# Tuning a minibinder against a *Prochlorococcus* phosphatase

The target is a protein-tyrosine phosphatase family protein from *Prochlorococcus marinus*: MKKFKSQRSFNIDWILVNELAIGRAPKYEQDFLKMRDEGIVSVLSLCREDEAEFPTQMRDLFRCERFILPDHKSGRIPSIEELNQAISLLAELKKNGPIFVHCIAAMERSPLVCMAWLIKEHNLKPQQSLDYMMQIHPGTNPLAEQFELLHEIKY

The starting design is a 94-residue minibinder: MSSDVLEYKKDLFESKLKDKFQKLKDTYLSMDDDTTKEEFEEELREAAEEYLEKKMDIDPPYANFDEDEFEYAADFLVFNFKQYLKLLKKEKKQ

The predicted pose of the binder on its target:
Amino acid sequence: MKKFKSQRSFNIDWILVNELAIGRAPKYEQDFLKMRDEGIVSVLSLCREDEAEFPTQMRDLFRCERFILPDHKSGRIPSIEELNQAISLLAELKKNGPIFVHCIAAMERSPLVCMAWLIKEHNLKPQQSLDYMMQIHPGTNPLAEQFELLHEIKY
Amino acid sequence: MSSDVLEYKKDLFESKLKDKFQKLKDTYLSMDDDTTKEEFEEELREAAEEYLEKKMDIDPPYANFDEDEFEYAADFLVFNFKQYLKLLKKEKKQ
């Protein structure tokens, strides 16, 4: 098994500065403090609770909400209804200030929700949203079927 | 299927994974069914882990994964890889 070079880091990528950020699942106090220090006030988790919990400290610092989406192991992609519901919850939480959206590795589920939000709220085409996400958050790597779902989003 | 996503995945998987990917791609495309063998799966996993290890040093989204994050990301890349190979095989038959 390969040995990791250094201590884990936690990166916050601002899709829209002071509005919407994306990253991996926060786990440790230093993650939560970084999120707080960058001005995040709400968290939307796309994970099941057994994938990523909301520890007491996190719930004390942020308004934490969960909307579970299927990942690659679930045997399906999200429905358009699920994607629209995630966008609606994201928009609601965003009214209270900057929001952090996450899944486990920030490679499939949370980038997909961010792209969907950009399409609906900022009138981007699916390819434009992918190009933007890959520039800001290089870990973005939706499945082909997940990307094709974005064409179903209505303005 | 969007051609832009396929071109992005081609760049990611073929240019970054070198000869190991080319061999795996050729092997998969020559198969009559989509069932992969354990040896093929092990080679795909090794390629995915090599890619992530290189990215951990130079790319902030990947930097300094803990073991659980690394395992999850590697598993996803293997799955994504297989999906890409299946799409290539389907297009080749058409």
């Amino acid at each position: 098994m390969k040995k990791f070079k250094s201590q884990r880091s936690f990166n916050i990528d601002w899709i829209l500065v002071n509005e919407l950020a994306i990253g991996r699942a926060p786990k440790y106090e230093q993650d939560f403090l970084k999120m707080r220090d960058e001005g995040i006030v709400s968290v939307l988790s796309l994970c099941r609770e057994d994938e990523a919990e909301f520890p007491t400290q996190m719930r004390d610092l942020f308004r934490c909400e969960r909307f579970i989406l299927p990942d690659h192991k679930s045997g399906r992609i999200p429905s358009i209804e699920e994607l629209n519901q995630a966008i609606s919850l994201l928009a609601e939480l965003k009214k209270n200030g900057p929001i952090f959206v996450h899944c486990i590795a920030a490679m499939e589920r949370s980038p997909l929700v961010c792209m969907a939000w950009l399409i609906k709220e900022h009138n981007l085409k699916p390819q434009q949203s992918l190009d933007y996400m890959m520039q800001i958050h290089p870990g973005t790597n939706p499945l082909a079927e997940q990307f094709e779902l974005l064409h179903e989003i209505k303005y | 299927m969007s051609s832009d996503v396929l071109e992005y995945k081609k760049d990611l998987f073929e240019s970054k994974l070198k000869d190991k990917f080319q061999k795996l791609k050729d092997t998969y495309l020559s198969m009559d069914d989509d069932t992969t063998k354990e040896e093929f799966e092990e080679e795909l996993r090794e390629a995915a882990e090599e890619y992530l290890e290189k990215k951990m040093d130079i790319d902030p989204p990947y930097a300094n994964f803990d073991e659980d994050e690394f395992e999850y990301a590697a598993d996803f890349l293997v799955f994504n890889f297989k999906q890409y190979l299946k799409l290539l095989k389907k297009e080749k038959k058409q």

The site includes a basic region of the target (Lys2, Arg8, Arg24, Lys27), loops bearing His72, Met107 and Asn141, and a nonpolar helical surface (Leu130, Met134, Ala144, Phe147). The binder approaches with helices 1, 3 and 4 and the loop before helix 4.

Every structure here is modelled, and every verdict on binding is a prediction from those models, not a measurement. Each mutant is built on, and compared with, the best design so far, the incumbent.

## 1. Is this binder improved by Tyr62Ile/Tyr72Ala/Asp75Arg/Leu77Glu?

It appears not; predicted binding worsens sharply. No reliable pose emerges, so we can only reason from the old contacts. Binder Tyr72 hydrogen-bonds to target Asp71 and Arg109, which alanine's side chain cannot do. Arginine reverses the charge of Asp75, a partner of target His72, and Glu77 puts a charge where leucine met target Met107. Any of these could contribute. The starting design stays.

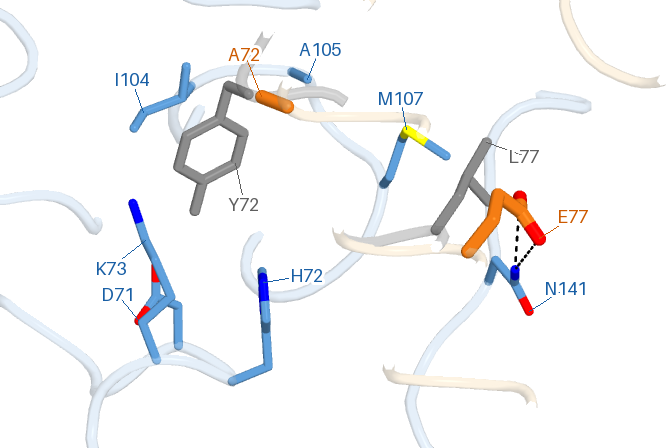
Tyr72Ala and Leu77Glu near target Asp71, His72 and Met107, with old side chains gray, new ones orange and target residues blue. Dashes in these pictures mark polar contacts in a single prediction; the discussion ignores those that don't recur across predictions.

## 2. Does Asn80Leu improve binding, or is it a liability?

The prediction makes it a liability. Asn80, in binder helix 4, hydrogen-bonds to both the backbone and side chain of target Asn141. Leucine is similar in size but can only rest against that residue, and the contact with target Leu143 goes too. The position probably needs a polar group, and Asn80 stays.

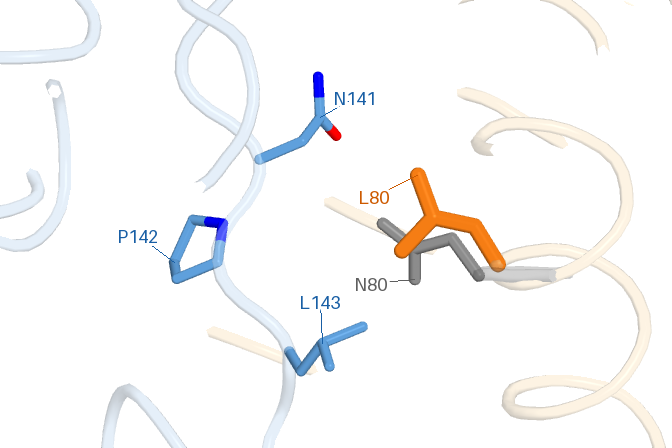
Asn80Leu beside target Asn141, Pro142 and Leu143.

## 3. What verdict would you give Tyr62Leu/Glu67Met/Asp68Glu/Ala73Phe?

Strongly unfavourable; predicted binding plunges, and the mutant is dropped. The complex cannot be modelled with confidence. Binder Ala73 lies just within reach of target Ala105 and Met107, so phenylalanine may crowd them, but the other substitutions remain suspects.

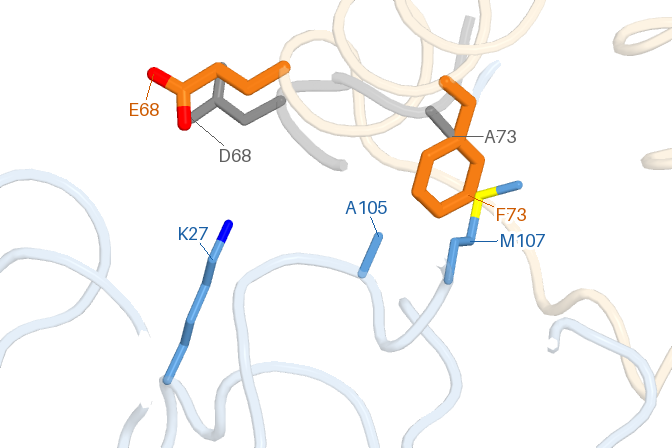
Ala73Phe and Asp68Glu with target Lys27, Ala105 and Met107.

## 4. Does Tyr8Ile/Glu53Trp/Glu67Val hold onto the target as well as before?

No, it is predicted to hold less well. In binder helix 1, Ile8 reaches target Leu130 but gives up tyrosine's contact with Met134 and its hydrogen bond to the Thr140 backbone. Trp53 forfeits a salt bridge to target Lys2, Val67 leaves target Phe4, and the pose shifts. We cannot separate these losses, and the incumbent stands.

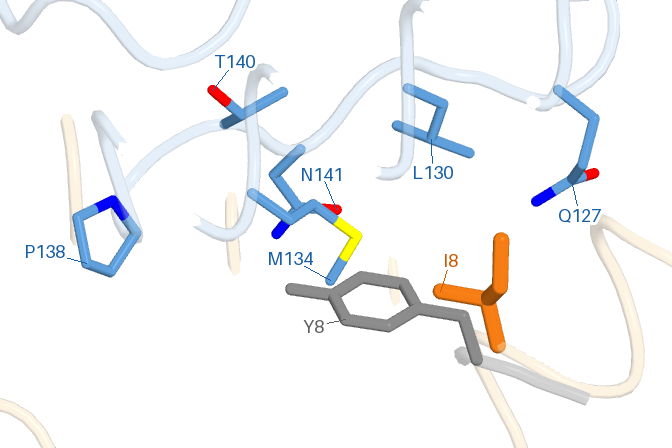
Tyr8Ile among target Leu130, Met134 and Thr140.

## 5. Is this binder improved by Glu69Ile?

It appears so; predicted binding strengthens. Glu69, in binder helix 4, forms salt bridges with target Arg8 and Arg24. Isoleucine surrenders both, yet keeps touching Arg24 and Lys27 and adds target Ile104 and Ala105.

Why might that pay? Exposed salt bridges compete with water, while the carbon stems of arginine and lysine can help enclose a nonpolar group. Burying isoleucine here plausibly outweighs the lost charge pairing. This mutant becomes the incumbent.

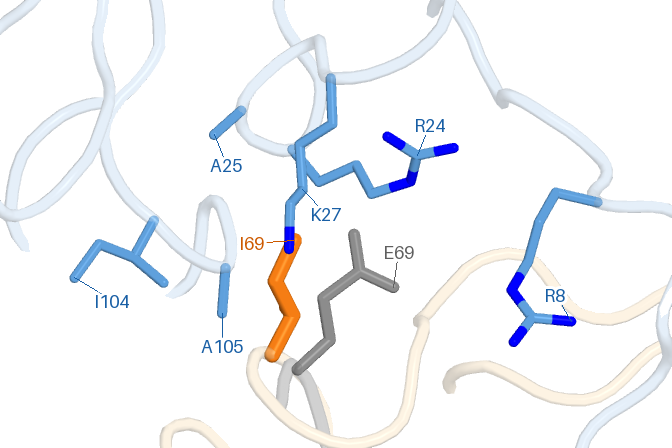
Glu69Ile among target Arg8, Arg24, Lys27, Ile104 and Ala105.

## 6. Does Asp4Glu/Val5Phe/Phe76His/Gln83Glu improve binding, or is it a liability?

In the model it is a liability, and the incumbent stays. Binder Glu4 settles against target Gln127, Phe5 adds target Leu130, and Glu83 loses a hydrogen bond to target Glu145. His76 hydrogen-bonds to target Glu108 and the Asn141 backbone but abandons phenylalanine's packing with His72 and Leu143. The smaller, more polar ring may fill this space poorly, though it is not tested alone.

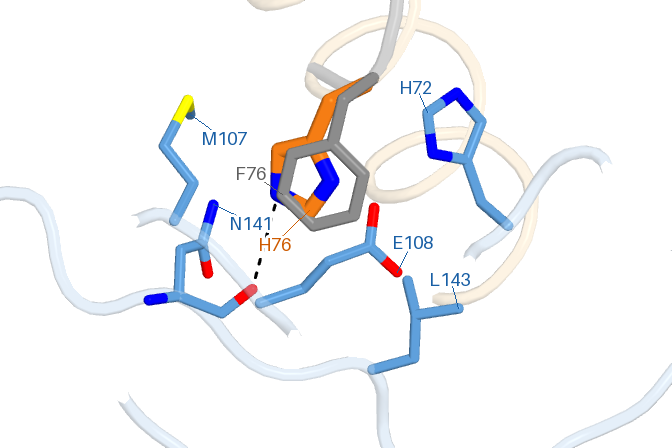
Phe76His among target His72, Met107, Glu108, Asn141 and Leu143.

## 7. What verdict would you give Leu12Phe/Asn64Trp/Ala73Tyr/Asn80Ile?

Very unfavourable; computed binding falls steeply, and nothing is kept. Asn64, in the binder's loop, makes hydrogen bonds with target Ser9, Asn11 and Arg24, whereas tryptophan merely leans on Ser9. Phe12 and Ile80 both lose target Asn141, Tyr73 presses against target Met107, and the pose moves. Stripping two polar anchors is a plausible cause.

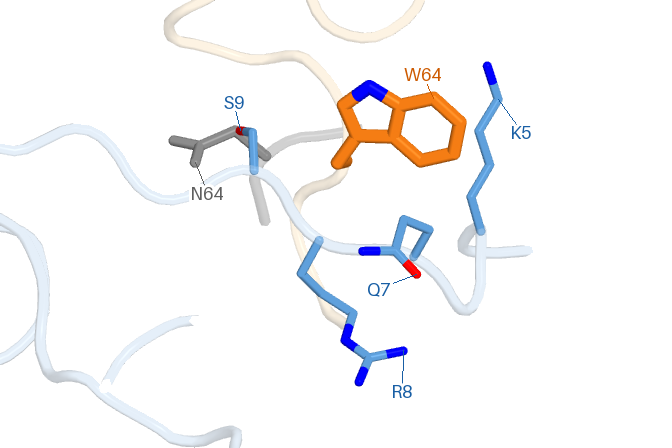
Asn64Trp near target Gln7, Arg8 and Ser9, with the old binder laid onto the new pose.

## 8. Does Pro61Arg/Asp66Leu/Asp75Glu hold onto the target as well as before?

No, its predicted hold is far weaker, so it is discarded. Binder Glu75 preserves the hydrogen bond to target His72, and Arg61 finds new neighbours, including target Asn11 and Pro138. Leu66, however, loses aspartate's salt bridge to target Lys27 and hydrogen bond to Tyr28. That loss may matter most: trading an acid for a hydrocarbon suits position 69, but need not suit the nearby loop.

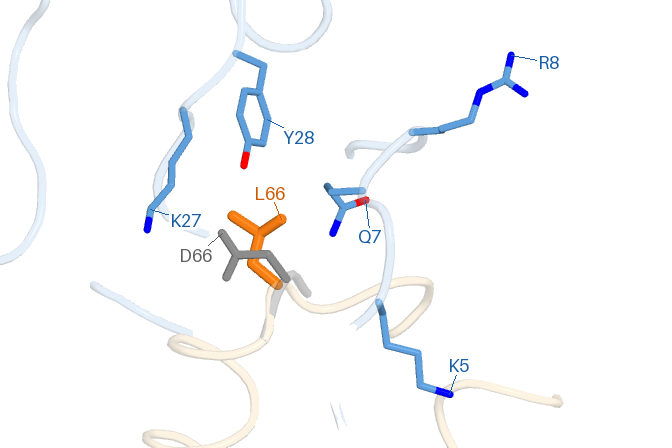
Asp66Leu beside target Arg8, Lys27 and Tyr28.

## 9. Is this binder improved by Val5Phe/Tyr8Thr/Pro61Gln?

It appears so; modelled binding rises. Binder Phe5 keeps valine's contacts with target Ala144 and Phe147 and extends to Leu130. Thr8 retains target Leu130 and Met134 while adding a hydrogen bond to Gln127. In the loop, Gln61 hydrogen-bonds to target His137 and the Gly139 backbone.

A larger residue at 5 may complement a smaller one at 8, but Val5Phe also appears in a losing mutant, and the credit belongs to the group. All three enter the incumbent.

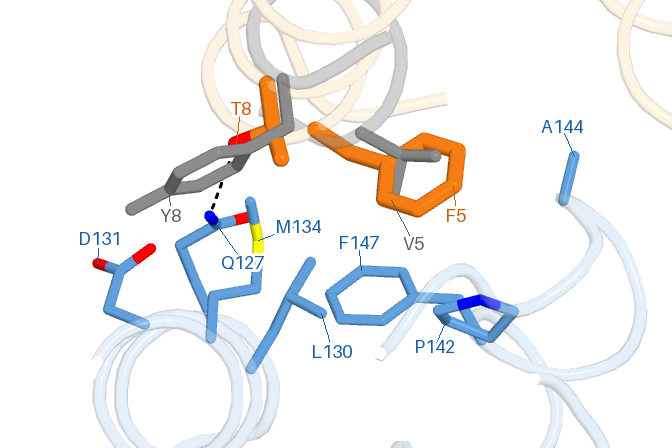
Val5Phe and Tyr8Thr against target Gln127, Leu130, Met134, Ala144 and Phe147.

## 10. Does Phe76Tyr improve binding, or is it a liability?

Neither; it is predicted to be neutral. Unlike histidine, tyrosine at binder position 76 keeps all of phenylalanine's packing while hydrogen-bonding to the backbone of target Asn141. The new bond may only repay the cost of taking a hydroxyl out of water. The incumbent keeps Phe76.

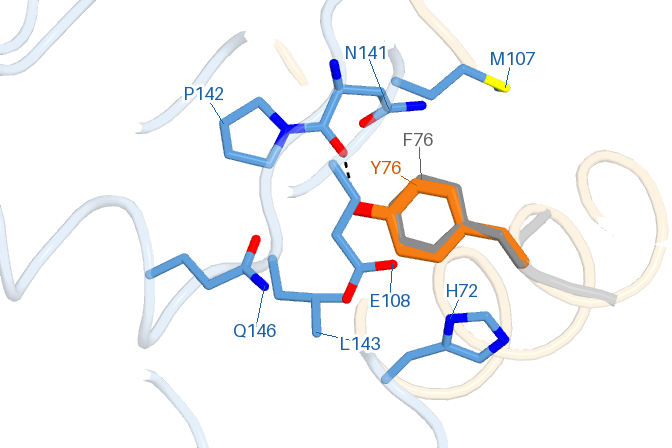
Phe76Tyr among target His72, Met107, Glu108, Asn141 and Leu143.

## 11. What verdict would you give Phe13Thr/Glu49Lys/Asn64Leu?

Unfavourable; expected binding goes down, and the incumbent remains. Lys49, in binder helix 3, replaces a salt bridge to target Lys2 with a like charge. Leu64 keeps a backbone hydrogen bond to target Arg24 but loses asparagine's side-chain bonds to Arg24 and Ser9. Thr13 gives up only a glancing contact with target Asn141, so the polar losses seem likelier causes.

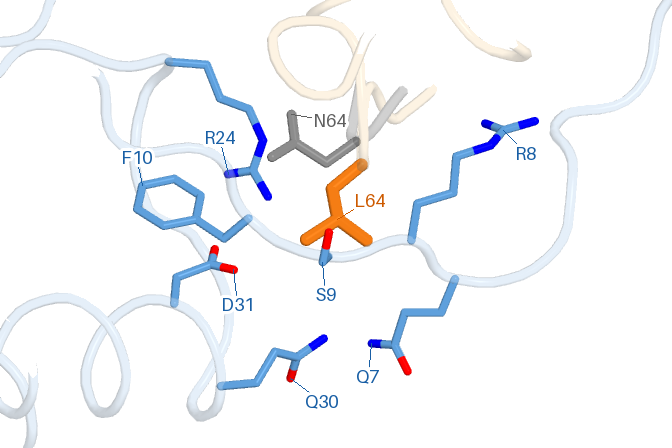
Asn64Leu near target Arg8, Ser9, Phe10 and Arg24.

## 12. Does the Asp4Glu mutant hold onto the target as well as before?

Yes, about as well, by prediction. Either acid at this position in binder helix 1 rests against target Gln127, and the extra methylene finds no new partner. Asp4 stays.

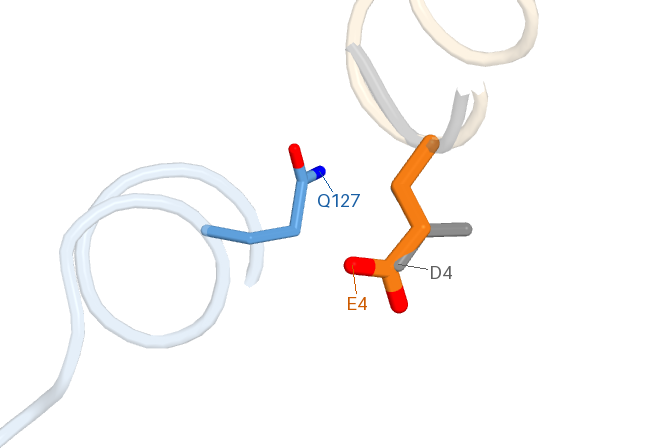
Asp4Glu beside target Gln127.

## 13. Is this binder improved by Phe65Ile/Glu67Asp/Phe79Tyr/Leu87Phe?

It appears not; predicted binding hardly changes. Binder Ile65 keeps target Arg24 but loses Ala105, Asp67 leaves target Phe4, and Tyr79 preserves packing with target His72 and Leu143. Phe87 makes no lasting contact. Small gains elsewhere may offset the losses, and none of these substitutions is adopted.

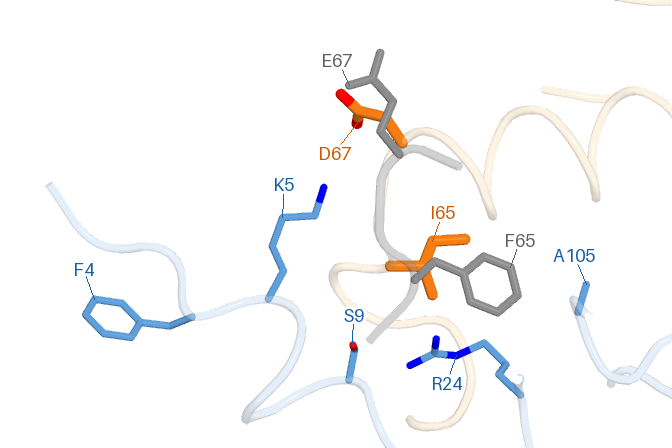
Phe65Ile and Glu67Asp near target Phe4, Lys5, Arg24 and Ala105.

## 14. Does Leu17Phe/Phe76Tyr/Asn80Ser/Gln83Asp improve binding, or is it a liability?

It improves predicted binding, and all four substitutions carry forward. Binder Tyr76 again bonds to the backbone of target Asn141. Ser80 releases that backbone but, unlike leucine or isoleucine, keeps a hydrogen bond to the Asn141 side chain. Asp83 loses a bond to target Glu145 yet retains Leu143 and the Ala144 backbone. Position 17 has no stable target contact before or after.

Phe76Tyr alone is neutral, so the gain presumably needs its companions. Perhaps serine leaves room for the hydroxyl, but the contacts do not settle it.

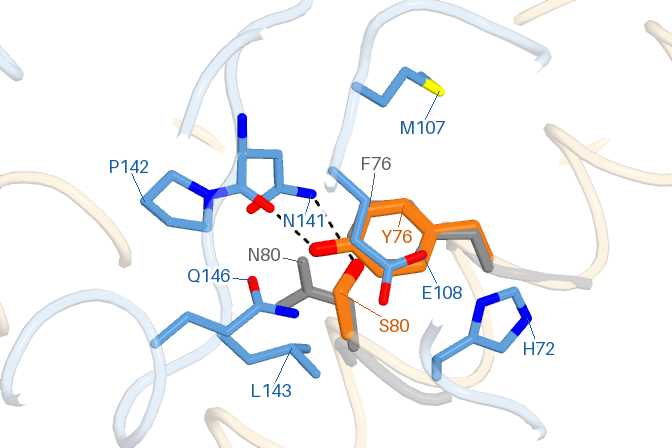
Phe76Tyr and Asn80Ser around target Glu108, Asn141 and Leu143.

## 15. What verdict would you give Asp4Glu on this incumbent?

Neutral; computed binding is essentially flat. Binder residue 4 still touches only target Gln127, so its length again seems unimportant. Asp4 is retained.

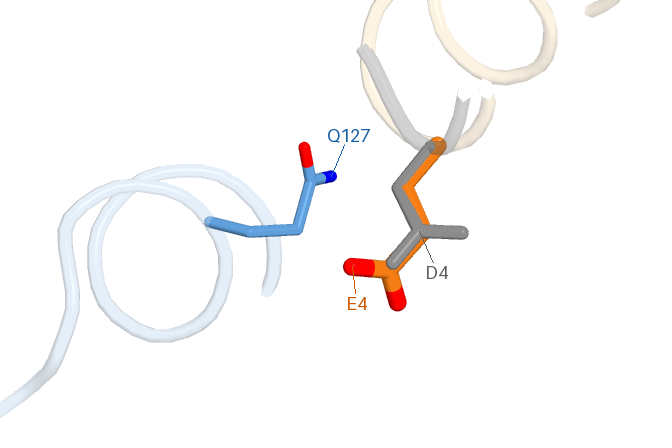
Asp4Glu next to target Gln127.

## What does this target want from a binder?

The best design is mutant 14, predicted to bind far better than the start, with a confidently modelled interface. It carries Val5Phe/Tyr8Thr/Leu17Phe/Pro61Gln/Glu69Ile/Phe76Tyr/Asn80Ser/Gln83Asp.

Its sequence is: MSSDFLETKKDLFESKFKDKFQKLKDTYLSMDDDTTKEEFEEELREAAEEYLEKKMDIDPQYANFDEDIFEYAADYLVFSFKDYLKLLKKEKKQ

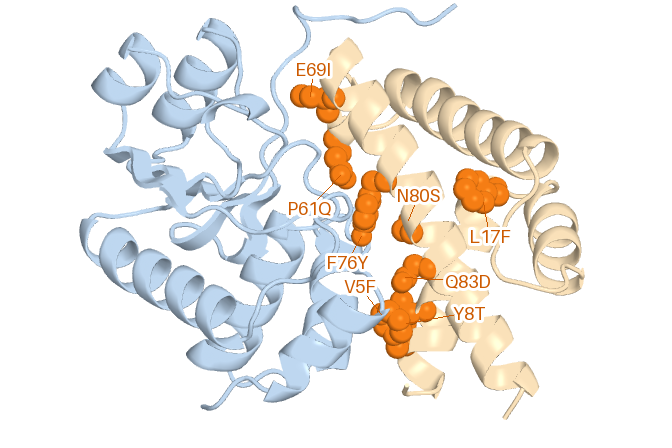
The final complex, with the target pale blue, the binder pale orange and side chains that differ from the start as orange spheres.

The predictions favour a nonpolar side chain at binder position 69, against target Ile104 and Ala105, the only gain traced to a single substitution. They also favour phenylalanine or tyrosine at 76, between target His72 and Leu143, and a small hydrogen-bonding residue at 80 for target Asn141.

Evidence from grouped substitutions is less direct. It supports binder Phe5 and Thr8 on the target's nonpolar helical surface, Gln61 by target His137, and Asp83 by target Ala144. It also suggests keeping binder Asn64 and Tyr72 for their hydrogen bonds, an acid at 75 for target His72, and acids at 49 and 66 for target Lys2 and Lys27.

The models argue against bulky rings at binder position 73, reversed charges at 49 and 75, and hydrophobic replacements at 64, 66 and 80. Overall, they favour adding nonpolar packing where the target can enclose it while preserving the polar anchors around it.